# Varying a minibinder against a Salinibacter thioredoxin domain-containing protein

The binder covers a surface made of a β-strand and nearby loops and helices, where nonpolar and aromatic side chains lie among arginines and glutamates. This surface belongs to the target, a thioredoxin domain-containing protein from Salinibacter.

Target sequence, possibly one domain of the protein: MLSRPASRVAETMISDCLTWLAVLFVVGGLGAETVERAAGQQPAWHDFEEALAVADSTGRFVMVAVYAPWCGWCHKMKDDVYSSTEVRQCLAKNFVTTRLNRDDTDTVYQYQGRRLTPRKLAATFRAEGVPTTVLLSPRGGYVMHLSGFIGPTRLRSLLAYVSTRAYRSVPYEEFRPGAMNCNDRLRRRPD

Starting minibinder, 63 residues: MDDYEYLYTVDNEKSIFFYAFKRDGKYYIKVGKDVREKTLEELEKLKEKYKKMPGVNIIYFGR

Backbone model:
Amino acid sequence: MLSRPASRVAETMISDCLTWLAVLFVVGGLGAETVERAAGQQPAWHDFEEALAVADSTGRFVMVAVYAPWCGWCHKMKDDVYSSTEVRQCLAKNFVTTRLNRDDTDTVYQYQGRRLTPRKLAATFRAEGVPTTVLLSPRGGYVMHLSGFIGPTRLRSLLAYVSTRAYRSVPYEEFRPGAMNCNDRLRRRPD
Amino acid sequence: MDDYEYLYTVDNEKSIFFYAFKRDGKYYIKVGKDVREKTLEELEKLKEKYKKMPGVNIIYFGR
Repeated sequence: MLSRPASRVAETMISDCLTWLAVLFVVGGLGAETVERAAGQQPAWHDFEEALAVADSTGRFVMVAVYAPWCGWCHKMKDDVYSSTEVRQCLAKNFVTTRLNRDDTDTVYQYQGRRLTPRKLAATFRAEGVPTTVLLSPRGGYVMHLSGFIGPTRLRSLLAYVSTRAYRSVPYEEFRPGAMNCNDRLRRRPD
Repeated sequence: MDDYEYLYTVDNEKSIFFYAFKRDGKYYIKVGKDVREKTLEELEKLKEKYKKMPGVNIIYFGR
């Protein structure tokens, strides 16, 4: 008369346990990815040849961070300047970012019809000291460089000077006091 | 703009000290509104002087 209710309860309990295990599995997989992204905000560092190719195809400029592994000021540039919100926002839209290890004599890159090591590339850009920031045109032509450590606000101003195309017609001394945003453009005829 | 070429700017965090340029075969610095003719040798000496100063940057253009 009452012998069947217990078997139904047992089946229900087993089903509930399996449901709980599936929920825990799904939740555990999502959390780790979010934490890692928040901790490591750097610009997207490309290989040098890749950076040149992406820049040419997208019409973006190239920022080259010339460094050496032993260089403490280069580490501070990476940690405090290139990673800053104002610099990253400017770089993401208008630049392809890359690095050159000035002490590397083993890797060989193609650059404008020449085969050059990172050391020879740094010398070609006249980036003899580290840290050095080099800016290239979308076609990989030299535009400018700055030697030494620079803070985020000054670097953003230099990036804007290039990304707005102001460097073609306005001296930096006249540009910097009223610096435009990196995404702004001095309007010229398309041709 | 015939033969006009920006050479370099010397600045720090707070201000721009001057910039150097070439125009019509002659060399100059601009200090605020004031333009002063220089020789190439004088421009190179200024560059070497400021390369040694802490907190000062030289920003190089073109070439």

All structures here are predictions, and every verdict on binding is computed from them rather than measured. Each design alters the template, meaning the best binder so far, and is compared with it.

## 1. Glu13His

What does Glu13His do in a binder loop, where glutamate rests against target Arg154 and hydrogen-bonds through its backbone to target Arg176?

Predicted affinity is lower, so the template stays. The variant cannot be placed reliably, but losing a negative charge beside these arginines is a plausible cost.

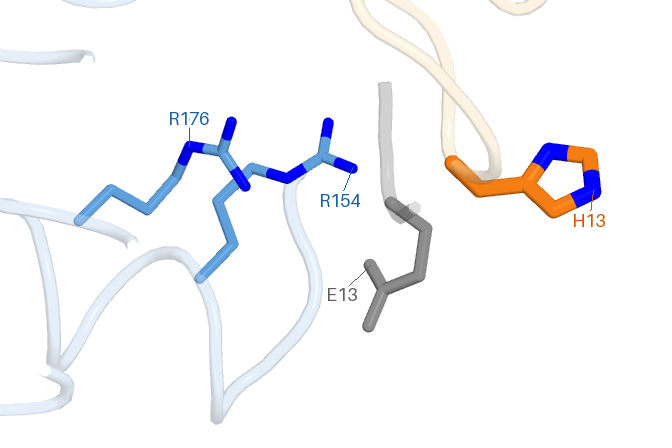
Glu13His near target Arg154 and Arg176, with the old side chain gray, the new one orange and target residues blue. Only one of the repeated predictions is pictured each time, with dashes for its possible hydrogen bonds; a bond that most other predictions lack is treated as absent in the text.

## 2. Ile58Ser

Ile58, on the binder's fifth strand, only grazes target His145, Leu146 and Ser147. How does Ile58Ser fare?

It lowers predicted affinity and leaves the binding geometry uncertain. Such light contacts explain little; isoleucine may instead help the strand keep its shape.

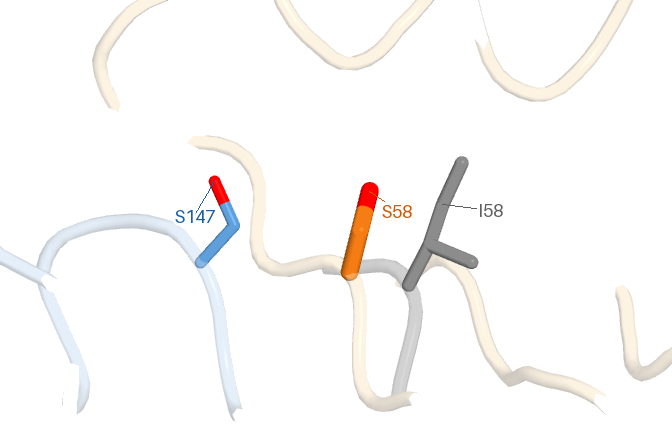
Ile58Ser beside target Ser147.

## 3. Glu13Arg/Lys14Arg/Tyr19Leu

Binder Glu13 meets target Arg154 and Arg176, its neighbor Lys14 brushes that same Arg176, and second-strand Tyr19 lies against target Glu173. What follows from Glu13Arg/Lys14Arg/Tyr19Leu?

The design has lower predicted affinity and no dependable placement. An arginine at position 13 might repel the target's arginines, but no single change can be blamed.

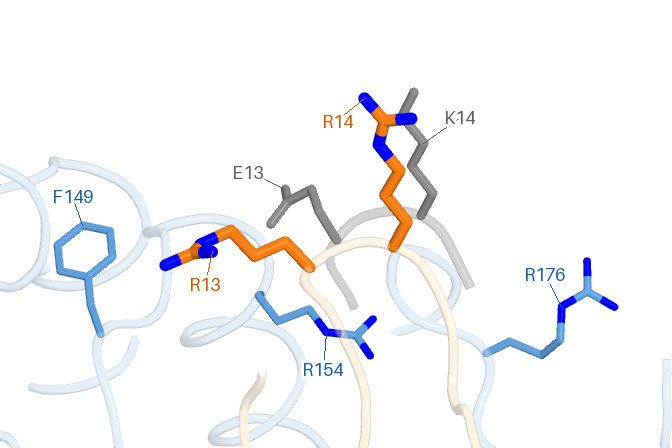
Glu13Arg and Lys14Arg with target Phe149, Arg154 and Arg176.

## 4. Asn57Arg

On the binder's fifth strand, Asn57 hydrogen-bonds to the backbone of target Ser147 and both touches and hydrogen-bonds to target Arg154. What does Asn57Arg do?

Predicted affinity falls, and the new contacts are uncertain. A long, positive side chain probably suits this spot less well than a compact amide.

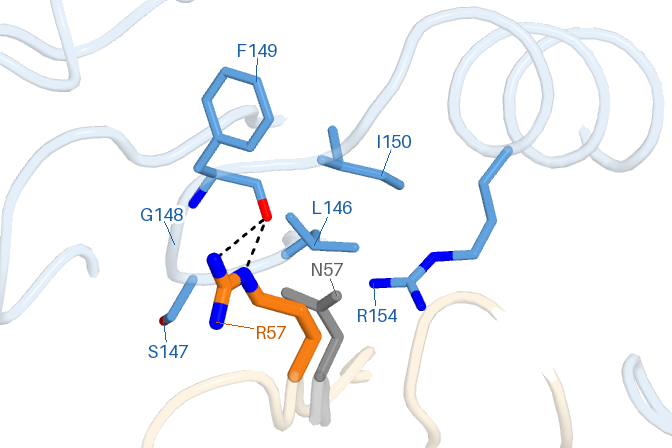
Asn57Arg with the target stretch from Leu146 to Ile150, and Arg154.

## 5. Glu13Trp

How does Glu13Trp affect the binder loop that meets target Arg154 and Arg176?

Predicted affinity is far lower, and no reliable arrangement emerges. Like histidine and arginine, tryptophan removes the negative charge, and its bulk may add a further penalty.

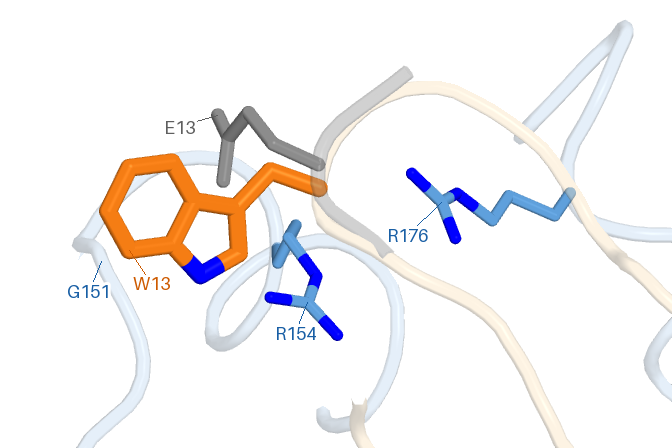
Glu13Trp laid onto the template's pose, with target Gly151, Arg154 and Arg176.

## 6. Asp11Leu

Asp11, on the binder's first strand, forms salt bridges with target Arg154 and Arg176. What comes of Asp11Leu?

Predicted affinity is higher, and this design becomes the template. Leucine lies against target Arg154 and Tyr172. Binder Glu13 trades its earlier contacts for a hydrogen bond to the backbone of target Gly151 and another from its own backbone to target Arg154, while binder Asn12 loses its backbone bond to target Arg176. Arginine has a hydrocarbon stem, and covering it and the tyrosine may be worth more than the salt bridges.

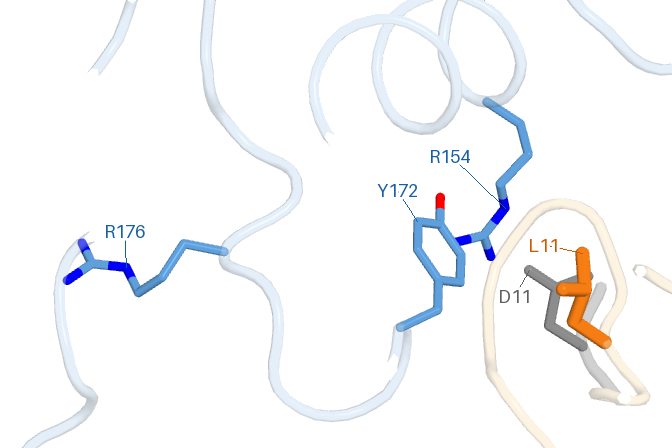
Asp11Leu with target Arg154, Tyr172 and Arg176.

## 7. Ser15Gln/Tyr19Val/Tyr60Ser

Binder Ser15 skims target Arg154, and binder Tyr19 contacts target Pro171 and Glu173. Fifth-strand Tyr60 leans on target His145 and makes backbone hydrogen bonds to it and to target Tyr142. How does Ser15Gln/Tyr19Val/Tyr60Ser compare?

Its predicted affinity is lower. Positions 15 and 60 keep their contacts, but valine no longer reaches target Pro171. Lost aromatic surface may be responsible, though the changes are not tested separately.

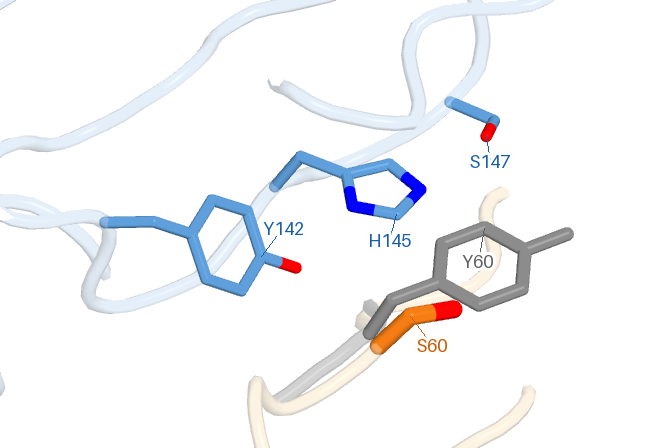
Tyr60Ser with target Tyr142, His145 and Ser147.

## 8. Lys14Gln/Gly32Lys/Asn57Leu

In the binder's loops, Lys14 grazes target Arg154 and Gly32 grazes target Glu173. Binder Asn57 touches target Leu146 and hydrogen-bonds to the target backbone at Ser147 and Phe149. What happens with Lys14Gln/Gly32Lys/Asn57Leu?

Predicted affinity drops sharply, and the binder's placement is unresolved. Leucine cannot make asparagine's side-chain hydrogen bonds, although the other changes may also contribute.

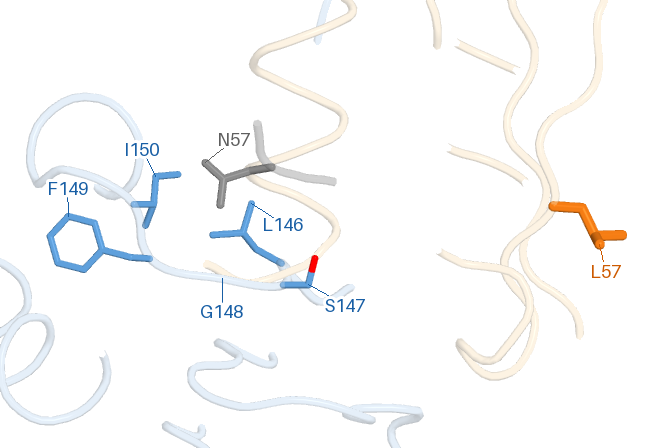
Asn57Leu laid onto the template's pose, with target Leu146 through Ile150.

## 9. Arg63Gln

The binder's last residue, Arg63, lies against the like-charged target Arg126 and hydrogen-bonds to it through its backbone. What is the effect of Arg63Gln?

Predicted affinity is essentially unchanged, and the template is kept. Glutamine makes no lasting target contact, so relief from repulsion may offset the lost interactions.

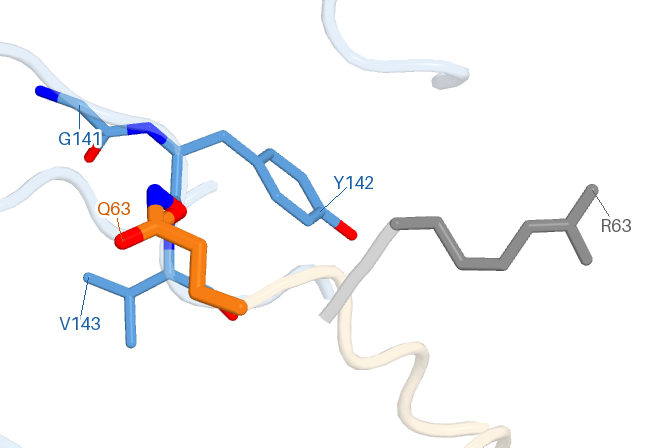
Arg63Gln, with the old binder laid onto the new pose, near target Gly141, Tyr142 and Val143.

## 10. Tyr6Leu/Tyr60Gln/Arg63Tyr

Tyr6, on the binder's first strand, rests on target Val170 and Pro171 and hydrogen-bonds to that valine's backbone. Binder Tyr60 meets target Tyr142 and His145, and binder Arg63 meets target Arg126. Where does Tyr6Leu/Tyr60Gln/Arg63Tyr lead?

The result is much lower predicted affinity. Leucine only brushes target Tyr161 and Val170 through Tyr172, glutamine preserves the contacts at position 60, and the new tyrosine rests on target Tyr142. A looser hold at position 6 is one possible cause.

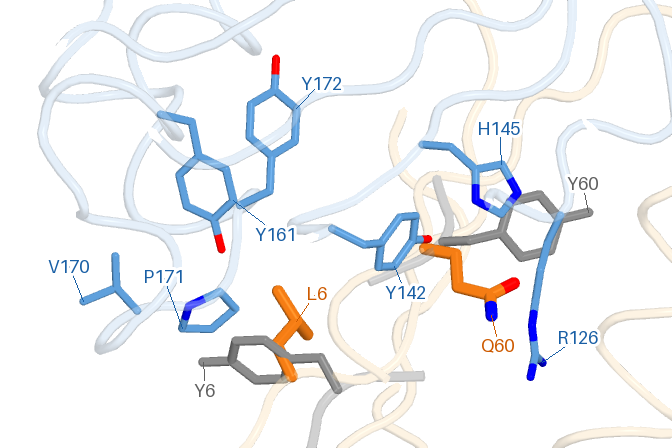
Tyr60Gln and Tyr6Leu with target residues including Tyr142, His145, Val170 and Pro171.

## 11. Leu11Ser

Binder Leu11 sits against target Arg154 and Tyr172. What does Leu11Ser bring?

Predicted affinity goes down. Serine hydrogen-bonds to target Arg154, but leucine's packing is gone. Binder Tyr6 and Tyr19 also lose their packing against target Val170 and Pro171, respectively, and binder Lys30 loses a salt bridge to target Glu174. With both serine and aspartate behind leucine, this position appears to prefer nonpolar contact.

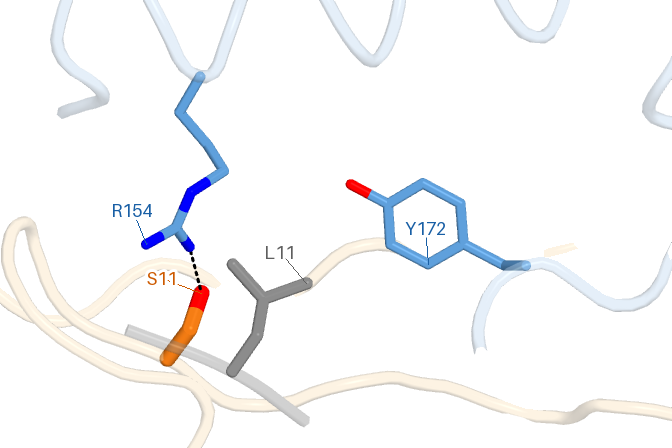
Leu11Ser with target Arg154 and Tyr172.

## 12. Gly32Gln

What happens when Gly32Gln adds a side chain to a binder loop in faint contact with target Glu173?

Predicted affinity is far lower, with no trustworthy placement. The original contact does not explain this. Glycine may permit a backbone shape or close approach that larger residues cannot, which would also fit the lysine in design 8.

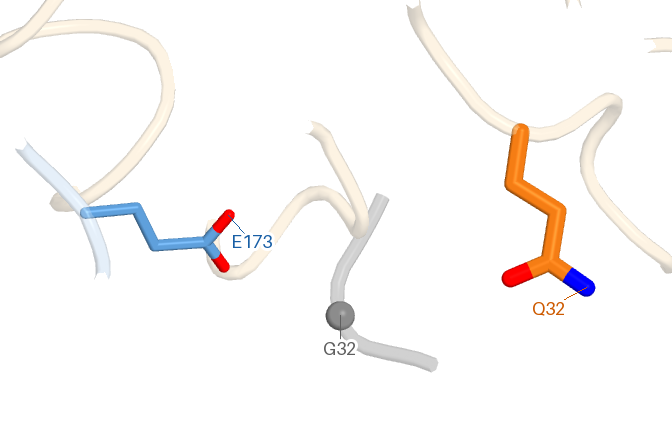
Gly32Gln laid onto the template's pose, beside target Glu173.

## 13. Phe61Asp

Phe61, on the binder's fifth strand, presses against target Met144. How does Phe61Asp turn out?

It gives lower predicted affinity. The binder shifts, and aspartate forms a hydrogen bond with target Tyr167 and a salt bridge with target Arg168. Lost are binder Tyr6's packing against target Val170, binder Lys51's salt bridge to target Glu128, and binder Tyr60's bond to target Tyr142. The new polar contacts apparently cannot replace a hydrophobic anchor.

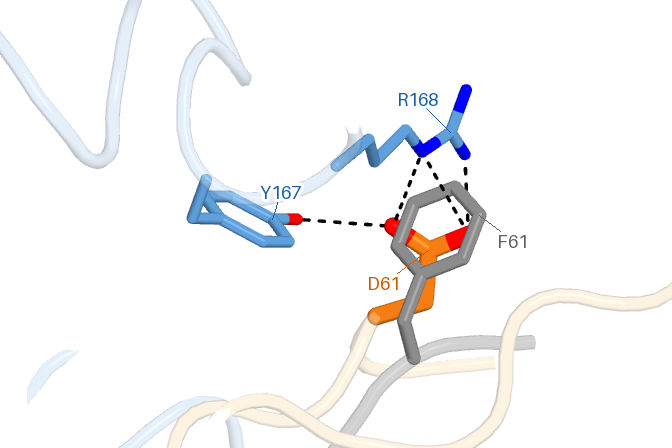
Phe61Asp, with the old binder laid onto the new pose, near target Tyr167 and Arg168.

## 14. Tyr6Gln

Binder Tyr6 touches target Val170 and Pro171 and hydrogen-bonds to the valine's backbone. What does Tyr6Gln do?

Predicted affinity is far higher, making this the new template. Glutamine keeps contact with target Pro171 while hydrogen-bonding to target Tyr161 and the backbone of target Tyr172. Its amide can both donate and accept hydrogen bonds, which leucine cannot, and probably fits these partners better than tyrosine does.

Elsewhere, binder Lys30 gains a salt bridge to target Glu173, and binder Glu13 and Asn57 settle against target Gly151 and Ile150, respectively. Binder Ile59 loses its packing against target Leu146.

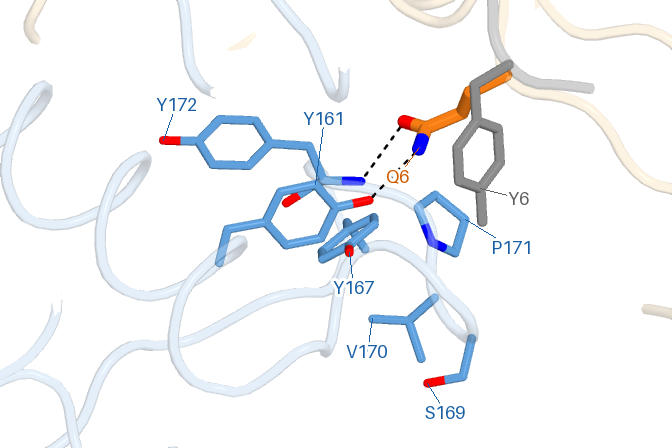
Tyr6Gln with target residues including Tyr161, Val170, Pro171 and Tyr172.

## 15. Met1Asp/Tyr4Phe/Arg63Lys

Binder Met1 has no consistent target contact, first-strand Tyr4 grazes target Pro171, and binder Arg63 now only skims target Arg126 and Tyr142. How does Met1Asp/Tyr4Phe/Arg63Lys fare?

Predicted affinity rises, and all three changes enter the template. Phenylalanine packs against target Pro171, neither terminal residue holds a steady contact, and binder Phe61 loses packing against target Tyr161. The ring's fit on proline may explain the gain, but its contribution is not isolated.

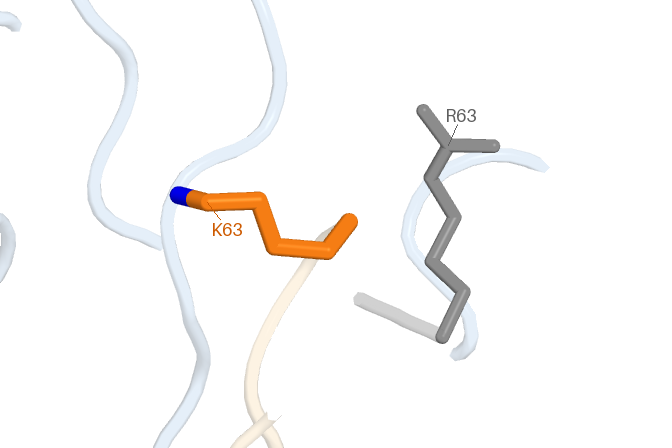
Arg63Lys, with the old binder laid onto the new pose and no target residue close enough to draw.

## The best design and what the target favors

Design 15 ranks best, carrying Met1Asp/Tyr4Phe/Tyr6Gln/Asp11Leu/Arg63Lys. Its predicted affinity is far higher than the starting binder's, and its interface is modelled with confidence.

Final sequence: DDDFEQLYTVLNEKSIFFYAFKRDGKYYIKVGKDVREKTLEELEKLKEKYKKMPGVNIIYFGK

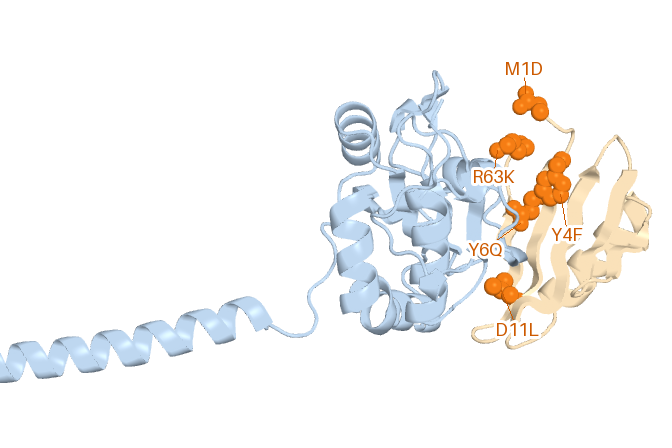
The final complex, with the target pale blue, the binder pale orange and side chains that differ from the start as orange spheres.

The predictions favor a binder whose backbone, at Ile58, Tyr60 and Gly62, pairs with the target strand at Ser147, His145 and Val143. Alongside, hydrophobic binder residues Ile59 and Phe61 cover target Met144, and the small amide of binder Asn57 bonds to the target backbone.

On the binder's first strand, they favor a hydrogen-bonding glutamine at 6 and a nonpolar leucine at 11. Glutamate at 13, glycine at 32 and isoleucine at 58 appear worth keeping. Aromatic rings at 4 and 19 cover target Pro171, though their support comes only from combined changes.

Among the changes tried, the predictions disfavor polar residues at 11, aromatic or positive ones at 13, added bulk at 32, arginine at 57, serine at 58 and a negative charge at 61.